Researcher: The target is the beta subunit of an aromatic-ring-hydroxylating dioxygenase from Cycloclasticus.

Target sequence: MARKQKIAPVGKDTDMQTAYRIERFLAAEARVLDEERYDDWLTMLDENIAYKMPIPMNTYRRNRLGKSSICETMIYDENFEKLKQRAAREDTGMVWLNDPATHHVRTVTNIESFCTDEASVYDVRSKFTLLRARRDKDHISHTGTRKDLLRDTGDGLKLVARTVFLPARVIVDKNLNMFF

Starting minibinder: DDVEKETYEFDKTDDGYPFTLLVEVYFYKKSGYYDVDIYVYEGKDEAEYGFEDLDKDFAKSRLNNLRKN

The two are predicted to dock like this:
């Protein structure tokens, strides 16, 4: 039987304190990535993280045809070690990547958090916009959604899974080697 | 610069809906860098995604992800 990755129905809302902790976690992650603090970002990840991004498909057509499954062809299908290698590449600070004033601004909004069958694991949905700005003209923005699993380890929250969905026709930016 | 190019074409089906991936892998001999360009054809809709995969292992991993299924 072919297993299709579907967006499961959501569970019960997390309580208010847990929802606040999750919002702060996501805000801190965005800040850490914007500040290019990749070693700090890696500490926010579970060692068994699954980080995925399927091929962006035409969502309008698929919705019109009644299809709700996630495309199995993946642009990203990363584990912790691959993410660590990508982060190390960014940390080299290759002058042309950071020169002169390439900046990233991540906005995370519309955060929803739900309980799962496992008491310490939360299903988190969010919207994001990642702006990459270069000096005085080149602005490229990616907007999408994320489906996350966060685990409370007792020492804080960790990201265990992230699936990133970009809208179809992401054709302006020819380099999608970014952390969403 | 001396550039080697390989092209791969994958015919895919997702929930019965067909689409085609055209993947171009460039190797720049002097720098040792790889670029992977992905073209997705879904009817009239076409999208292009690019990745600067600084070494062979990243480029190979990208290609393997796209070849699956």
């Amino acid at each position: 039987m072919a297993r299709k990755q579907k967006i499961a129905p959501v569970g019960k809302d997390t309580d208010m304190q847990t929802a606040y902790r999750i919002e702060r976690f996501l805000a801190a992650e965005a800040r850490v990535l914007d500040e290019e603090r990749y070693d700090d970002w890696l500490t926010m990840l579970d060692e068994n993280i699954a980080y995925k991004m399927p091929i962006p498909m035409n969502t309008y057509r698929r919705n019109r045809l009644g299809k709700s499954s996630i495309c199995e062809t993946m642009i990203y299908d990363e584990n912790f070690e691959k993410l660590k290698q990508r982060a190390a590449r960014e940390d080299t600070g290759m002058v042309w990547l950071n020169d002169p004033a390439t900046h990233h601004v991540r906005t995370v909004t519309n955060i929803e958090s739900f309980c799962t069958d496992e008491a310490s694991v939360y299903d988190v949905r969010s919207k994001f916009t990642l702006l990459r700005a270069r000096r005085d003209k080149d602005h490229i923005s990616h907007t999408g959604t994320r489906k996350d699993l966060l685990r409370d380890t007792g020492d804080g929250l960790k990201l265990v899974a992230r699936t990133v969905f970009l809208p179809a026709r992401v054709i302006v930016d020819k380099n999608l080697n970014m952390f969403f | 610069d001396d550039v080697e190019k390989e092209t791969y074409e994958f015919d895919k089906t997702d929930d019965g809906y067909p689409f085609t991936l055209l993947v171009e892998v460039y190797f720049y001999k002097k720098s040792g860098y790889y670029d992977v360009d992905i073209y997705v054809y879904e009817g009239k809709d076409e999208a292009e995604y690019g990745f600067e995969d600084l070494d062979k292992d990243f480029a190979k991993s990208r290609l393997n992800n796209l070849r699956k299924n």

Modeller: None of these binders has been made or tested; structures and binding effects alike are predictions.

Researcher: Could you estimate whether the binder mutation Asp14Glu strengthens, weakens or preserves binding?

Modeller: Preserves it, by this estimate. This first-strand residue still touches target Cys71, but trades a salt bridge with target Arg62 for a hydrogen bond to the backbone of target Glu72, whose like charge sits nearby. Gains and losses seem to cancel, and Asp14 stays.

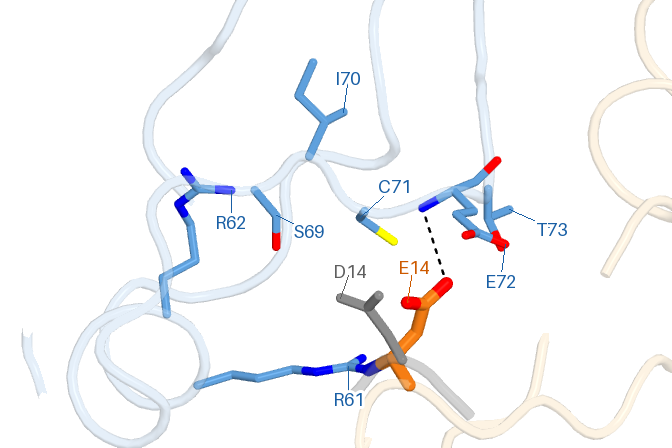
Asp14Glu near target Arg62, Cys71 and Glu72, with the old side chain gray, the new one orange and target residues blue. Here and below, any dashes link polar atoms that lie close in one sampled model; the description keeps to bonds found in a majority of the models.

Researcher: What's the binding verdict on Asp53Glu?

Modeller: Favorable: stronger predicted binding. The aspartate in this binder loop only grazes the target. Glutamate forms a salt bridge with target Arg86 and a hydrogen bond with target Asn177, probably thanks to its longer reach. This becomes the best design so far.

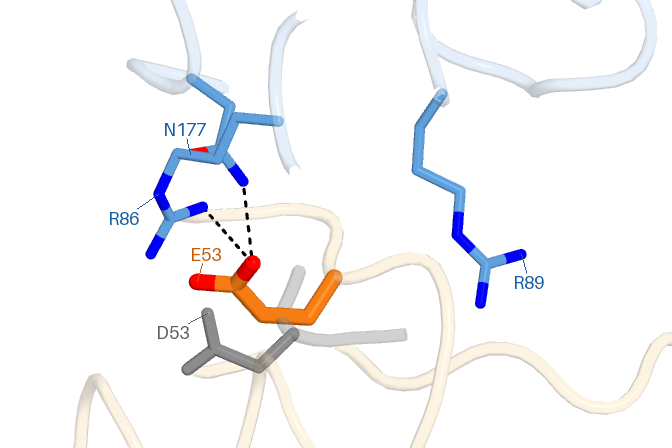
Asp53Glu with target Arg86, Arg89 and Asn177.

Researcher: Is Gly50Pro likely to make that binder stickier?

Modeller: No, it is predicted to be far less sticky. Gly50, in the binder's fourth strand, makes a backbone hydrogen bond with target Leu176. The variant has no reliable placement, so contacts can't explain the loss. Proline's rigidity may not suit this particular design, and glycine stays.

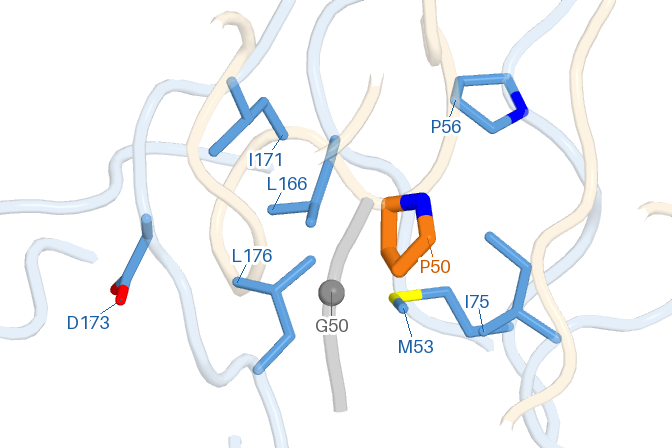
Gly50Pro laid onto the earlier pose, near target Ile171, Asp173 and Leu176.

Researcher: Tyr49Pro: keep or toss, binding-wise?

Modeller: Toss; modelled binding worsens sharply. Tyr49, on the same strand, lies against target Pro56, Ile75, Ile171 and Leu176. The variant's position is uncertain, but proline removes both the aromatic ring and a backbone hydrogen-bond donor, and either could matter.

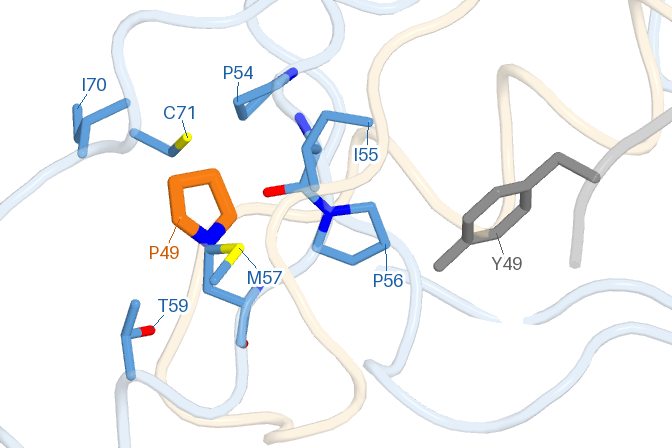
Tyr49Pro overlaid on the earlier pose, near target Ile55, Pro56 and Met57.

Researcher: Does Ala47Gly sacrifice binding strength?

Modeller: No, predicted strength is preserved. This fourth-strand alanine only brushes target Arg169, and glycine makes no lasting contact, so there is apparently little to lose. Ala47 is retained.

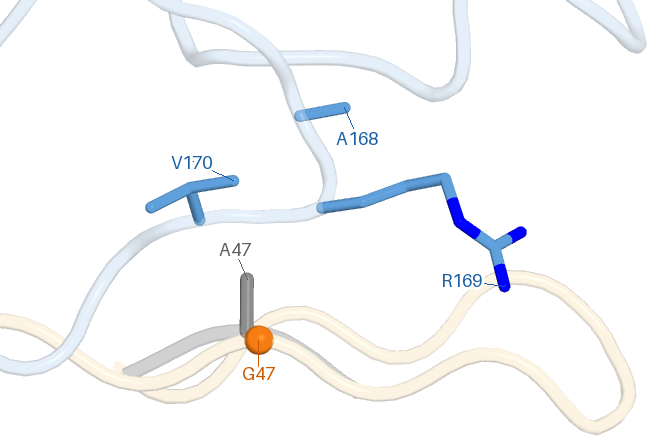
Ala47Gly beside target Ala168, Arg169 and Val170.

Researcher: Does binding survive Glu42Tyr intact?

Modeller: Yes, intact in the prediction. The loop glutamate touches target Met57, hydrogen-bonds to the backbone of target Asn58 and pairs with target Arg62. Tyrosine keeps only the Met57 contact, while binder Asp15 gains one with target Lys67. The polar links seem dispensable, but with no improvement, Glu42 stays.

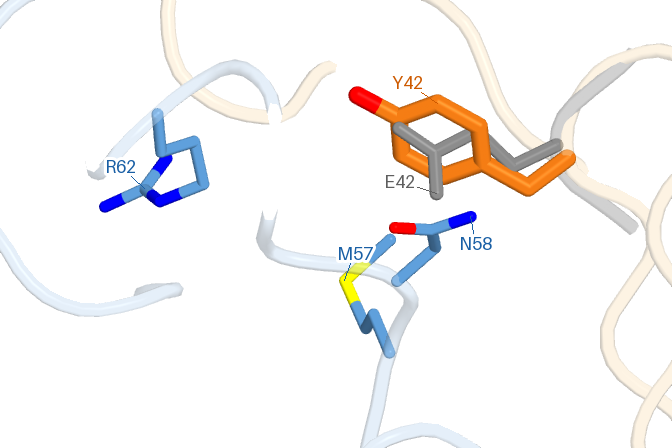
Glu42Tyr with target Met57, Asn58 and Arg62.

Researcher: What's your best estimate for Glu42Asp: does it strengthen, weaken or preserve binding?

Modeller: Preserves it, by this estimate. The shorter acid exchanges glutamate's contacts for a salt bridge with target Arg61, and binder Asp45 gains one with target Arg169. The nearby arginines appear to offer alternative partners. The mutation isn't carried forward.

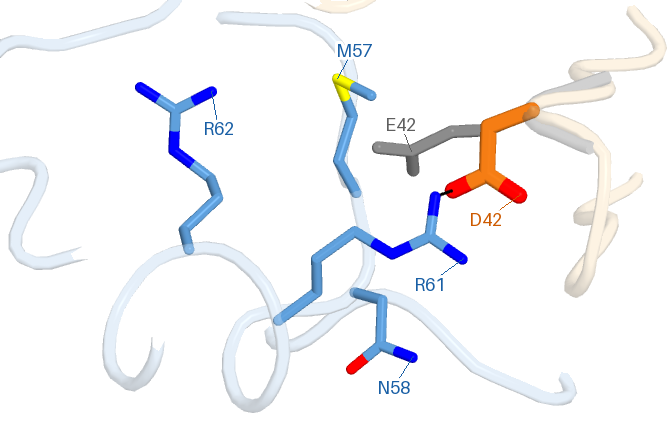
Glu42Asp with target Met57, Asn58, Arg61 and Arg62.

Researcher: What's the verdict on Leu66Lys?

Modeller: Unfavorable: much weaker predicted binding. Leu66, on the binder's helix, rests on target Ile75. The variant can't be placed with confidence, but a charge is plausibly costly against that hydrophobic surface. Leucine stays.

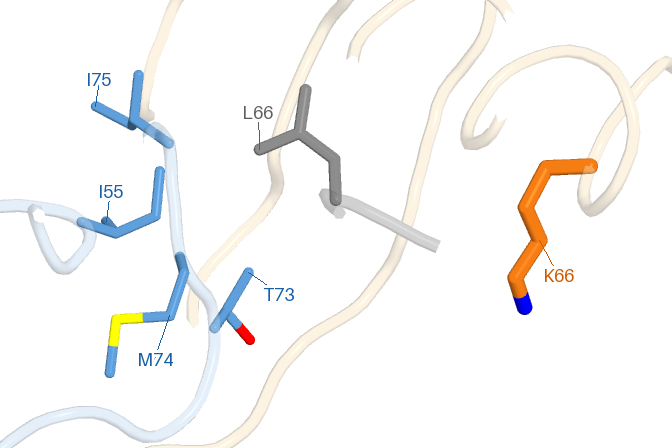
Leu66Lys laid onto the earlier pose, near target Ile55 and Ile75.

Researcher: Is Tyr33Ile/Phe51Tyr/Arg62Lys likely to make the binder stickier?

Modeller: No, it is expected to be far less sticky, and is dropped. Binder Tyr33, in the third strand, has no steady contact beforehand. Phe51, in the fourth, nestles among target Ile75, Tyr76, Leu176 and Asn177, while the binder's helical Arg62 hydrogen-bonds to target Asn177 and the Ile75 backbone. An added hydroxyl might fit poorly at 51, but no dependable complex emerges, and no mutation can be singled out.

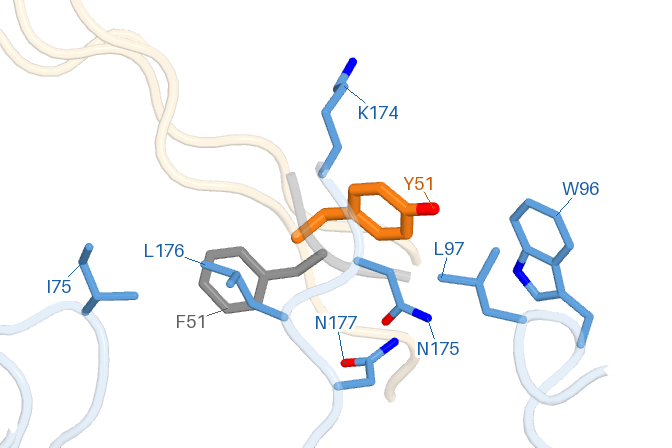
Phe51Tyr among target Ile75, Leu176 and Asn177.

Researcher: Tyr33Phe/Glu46Leu/Glu53Asp: keep or toss?

Modeller: Toss; computed binding worsens greatly. Binder Tyr33 and fourth-strand Glu46 have little contact to lose, while shortening Glu53 risks its links to target Arg86 and Asn177. Yet the starting design docks with Asp53, and this variant finds no clear position, so the contacts don't explain so large a loss.

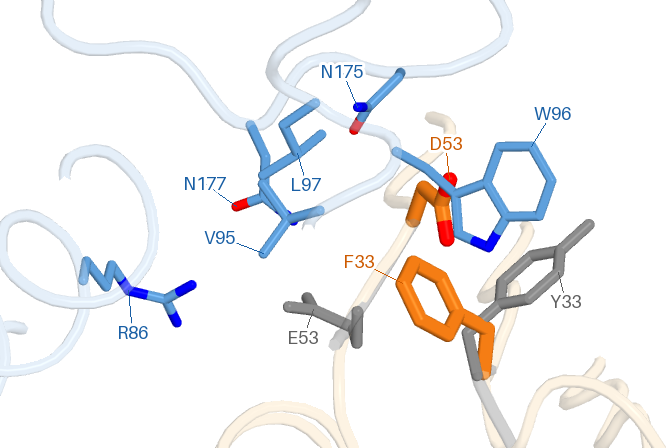
Glu53Asp and Tyr33Phe overlaid on the earlier pose, near target Arg86, Leu97 and Asn177.

Researcher: Does Lys12Ile/Gly50Leu/Phe58Ile sacrifice binding strength?

Modeller: Yes, a great deal of predicted strength, so it is set aside. The binder's first-strand Lys12 hardly reaches target Thr73, but Gly50 bonds to target Leu176, and helical Phe58 lies along target Lys82, Gln85, Arg86 and Arg89. Crowding at 50 or a shorter, branched side chain at 58 might hurt, though the variant's placement is unresolved and the effects can't be separated.

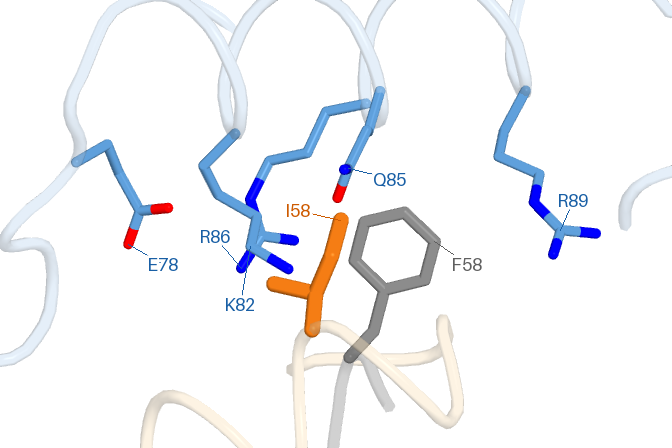
Phe58Ile laid onto the earlier pose, near target Lys82, Gln85, Arg86 and Arg89.

Researcher: Does binding survive Glu53Leu intact?

Modeller: No, it weakens in the model. Leucine loses the links to target Arg86 and Asn177 and merely skims target Met94, Val95 and Trp96. Binder Arg62 also loses its hydrogen bonds to the target, and new packing elsewhere apparently can't compensate. This suggests the loop benefits from glutamate's charge as well as its reach, and Glu53 stays.

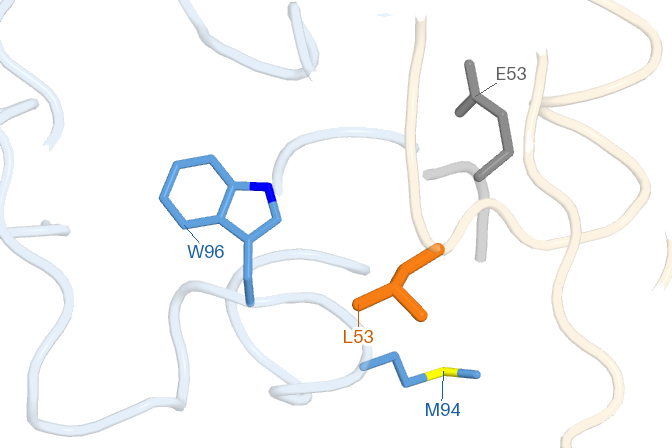
Glu53Leu near target Met94 and Trp96, with the old binder laid onto the new pose.

Researcher: Would you estimate that Lys12Leu/Phe51Tyr/Glu53Asp strengthens, weakens or preserves binding?

Modeller: Weakens it severely, by this estimate, so none is kept. The mutations alter both binder Phe51's hydrophobic anchor and Glu53's reach toward target Arg86, and no trustworthy arrangement results. Phe51Tyr again accompanies a large loss, which casts suspicion on it without isolating it.

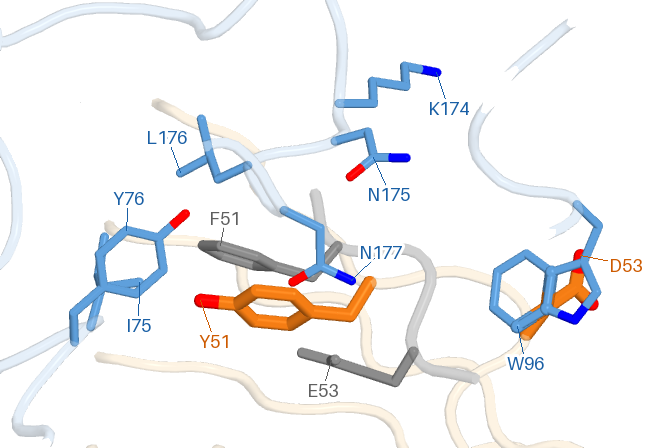
Phe51Tyr and Glu53Asp with target Ile75, Tyr76, Leu176 and Asn177.

Researcher: What's the binding verdict on Asp14His?

Modeller: Favorable: stronger computed binding. Aspartate here touches target Cys71 and forms salt bridges with target Lys4 and Arg62. Histidine gives up the bridges but settles against target Met57, Ser69, Ile70 and Cys71, hydrogen-bonding to the Ser69 backbone. Binder Asp15 also bonds to that serine. A polar ring seems to fit this target loop better than either acid, and this is now the best design so far.

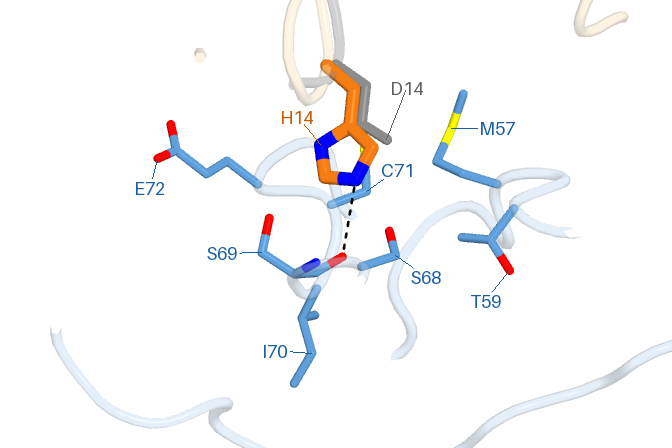
Asp14His with target Met57, Ser69, Ile70 and Cys71.

Researcher: Is Phe58Met likely to make the binder stickier?

Modeller: Yes, it is predicted to be stickier. Methionine keeps the ring's contacts with target Gln85 and Arg86 and adds target Arg89, which binder Asp55 now touches too. A flexible chain may follow those long side chains more closely. Met58 is carried forward.

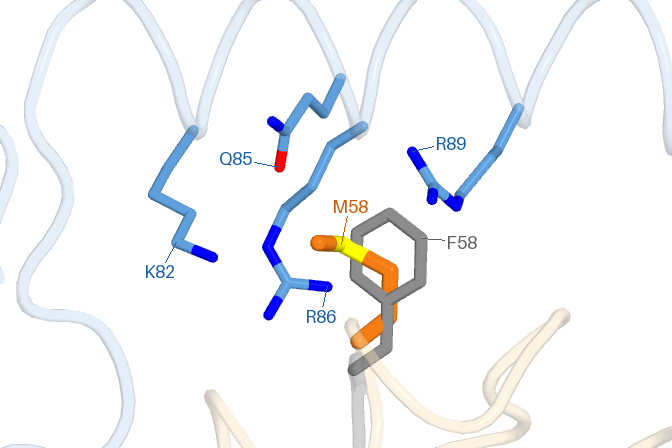
Phe58Met against target Gln85, Arg86 and Arg89.

Researcher: Asp45Phe/Gly50Pro/Arg62Met: keep or toss?

Modeller: Keep; predicted binding improves. Binder loop residue 45 trades a hydrogen bond with target Asn58 for packing against target Ile171. Pro50 retains the backbone bond to target Leu176 and adds contact with target Val172, Asp173 and Lys174. Binder Met62 lies on target Ile75 and Tyr76, shedding arginine's hydrogen bonds but also its like charge near target Arg86. Binder Glu48 gains a backbone bond to target Val170, although binder Val40 and Glu42 lose contacts.

Gly50Pro alone is strongly disfavored in the earlier design, so its effect appears to depend on the surrounding sequence. The credit belongs to the combination, which becomes the best design so far.

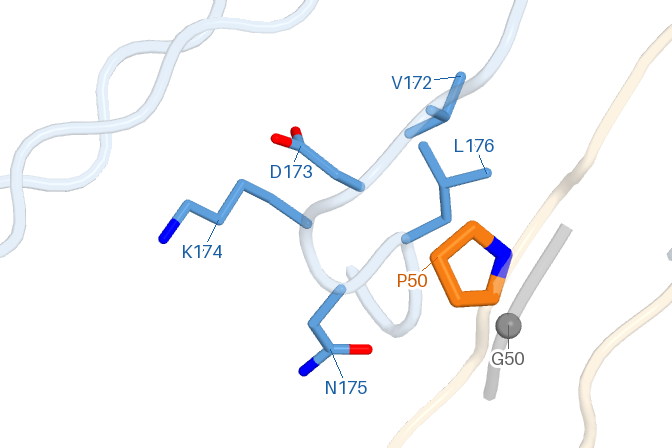
Gly50Pro with target Val172, Asp173, Lys174 and Leu176.

Researcher: Does Leu54Glu sacrifice binding strength?

Modeller: Yes, modelled strength falls steeply. This loop leucine leans on target Asn177, and the variant has no convincing docked position. Glutamate may spoil that packing or overload a binder loop already carrying Glu52, Glu53 and Asp55. Leu54 stays.

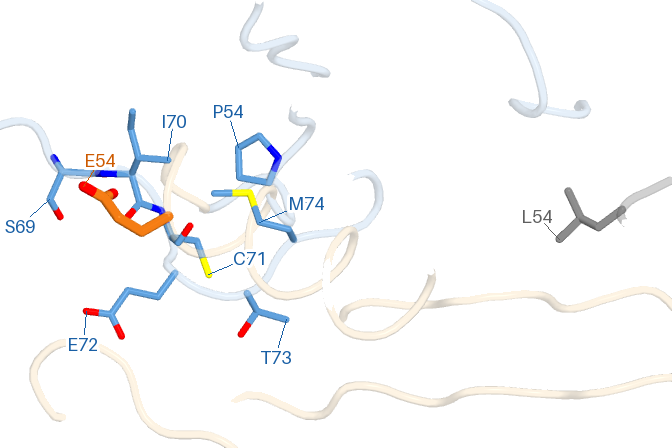
Leu54Glu overlaid on the earlier pose, with target Cys71, Glu72 and Thr73.

Researcher: Which design is best overall?

Modeller: The one carrying Asp14His/Asp45Phe/Gly50Pro/Asp53Glu/Phe58Met/Arg62Met. It is predicted to bind far better than the start, with a confidently modelled interface.

Final sequence: DDVEKETYEFDKTHDGYPFTLLVEVYFYKKSGYYDVDIYVYEGKFEAEYPFEELDKDMAKSMLNNLRKN

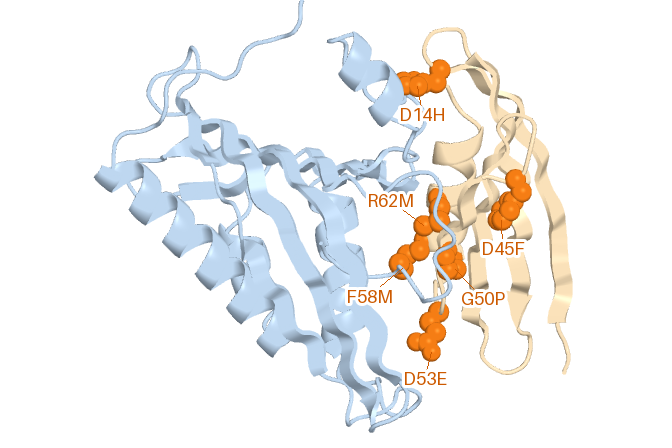
The final complex, with the target pale blue, the binder pale orange and side chains that differ from the start as orange spheres.

Researcher: What does this target want from a binder?

Modeller: The predictions favor a strand whose backbone, at binder positions 48 and 50, pairs with target Val170, Val172 and Leu176. Around it they favor hydrophobic packing: aromatic Tyr49 and Phe51 on that strand, with helical Met62 and Leu66 covering target Ile75. Phe45, Pro50 and Met62 are supported only as a set. Elsewhere on the binder, they prefer histidine at 14, flexible methionine at 58, leucine at 54 and glutamate at 53, although the final model lacks that glutamate's salt bridge. Positions 42 and 47 tolerate the substitutions tried.

They argue against proline at 49, leucine at 53, and replacing the leucines with charged Glu54 or Lys66. Tyrosine at 51 deserves caution, and proline at 50 needs judging together with the rest of the sequence.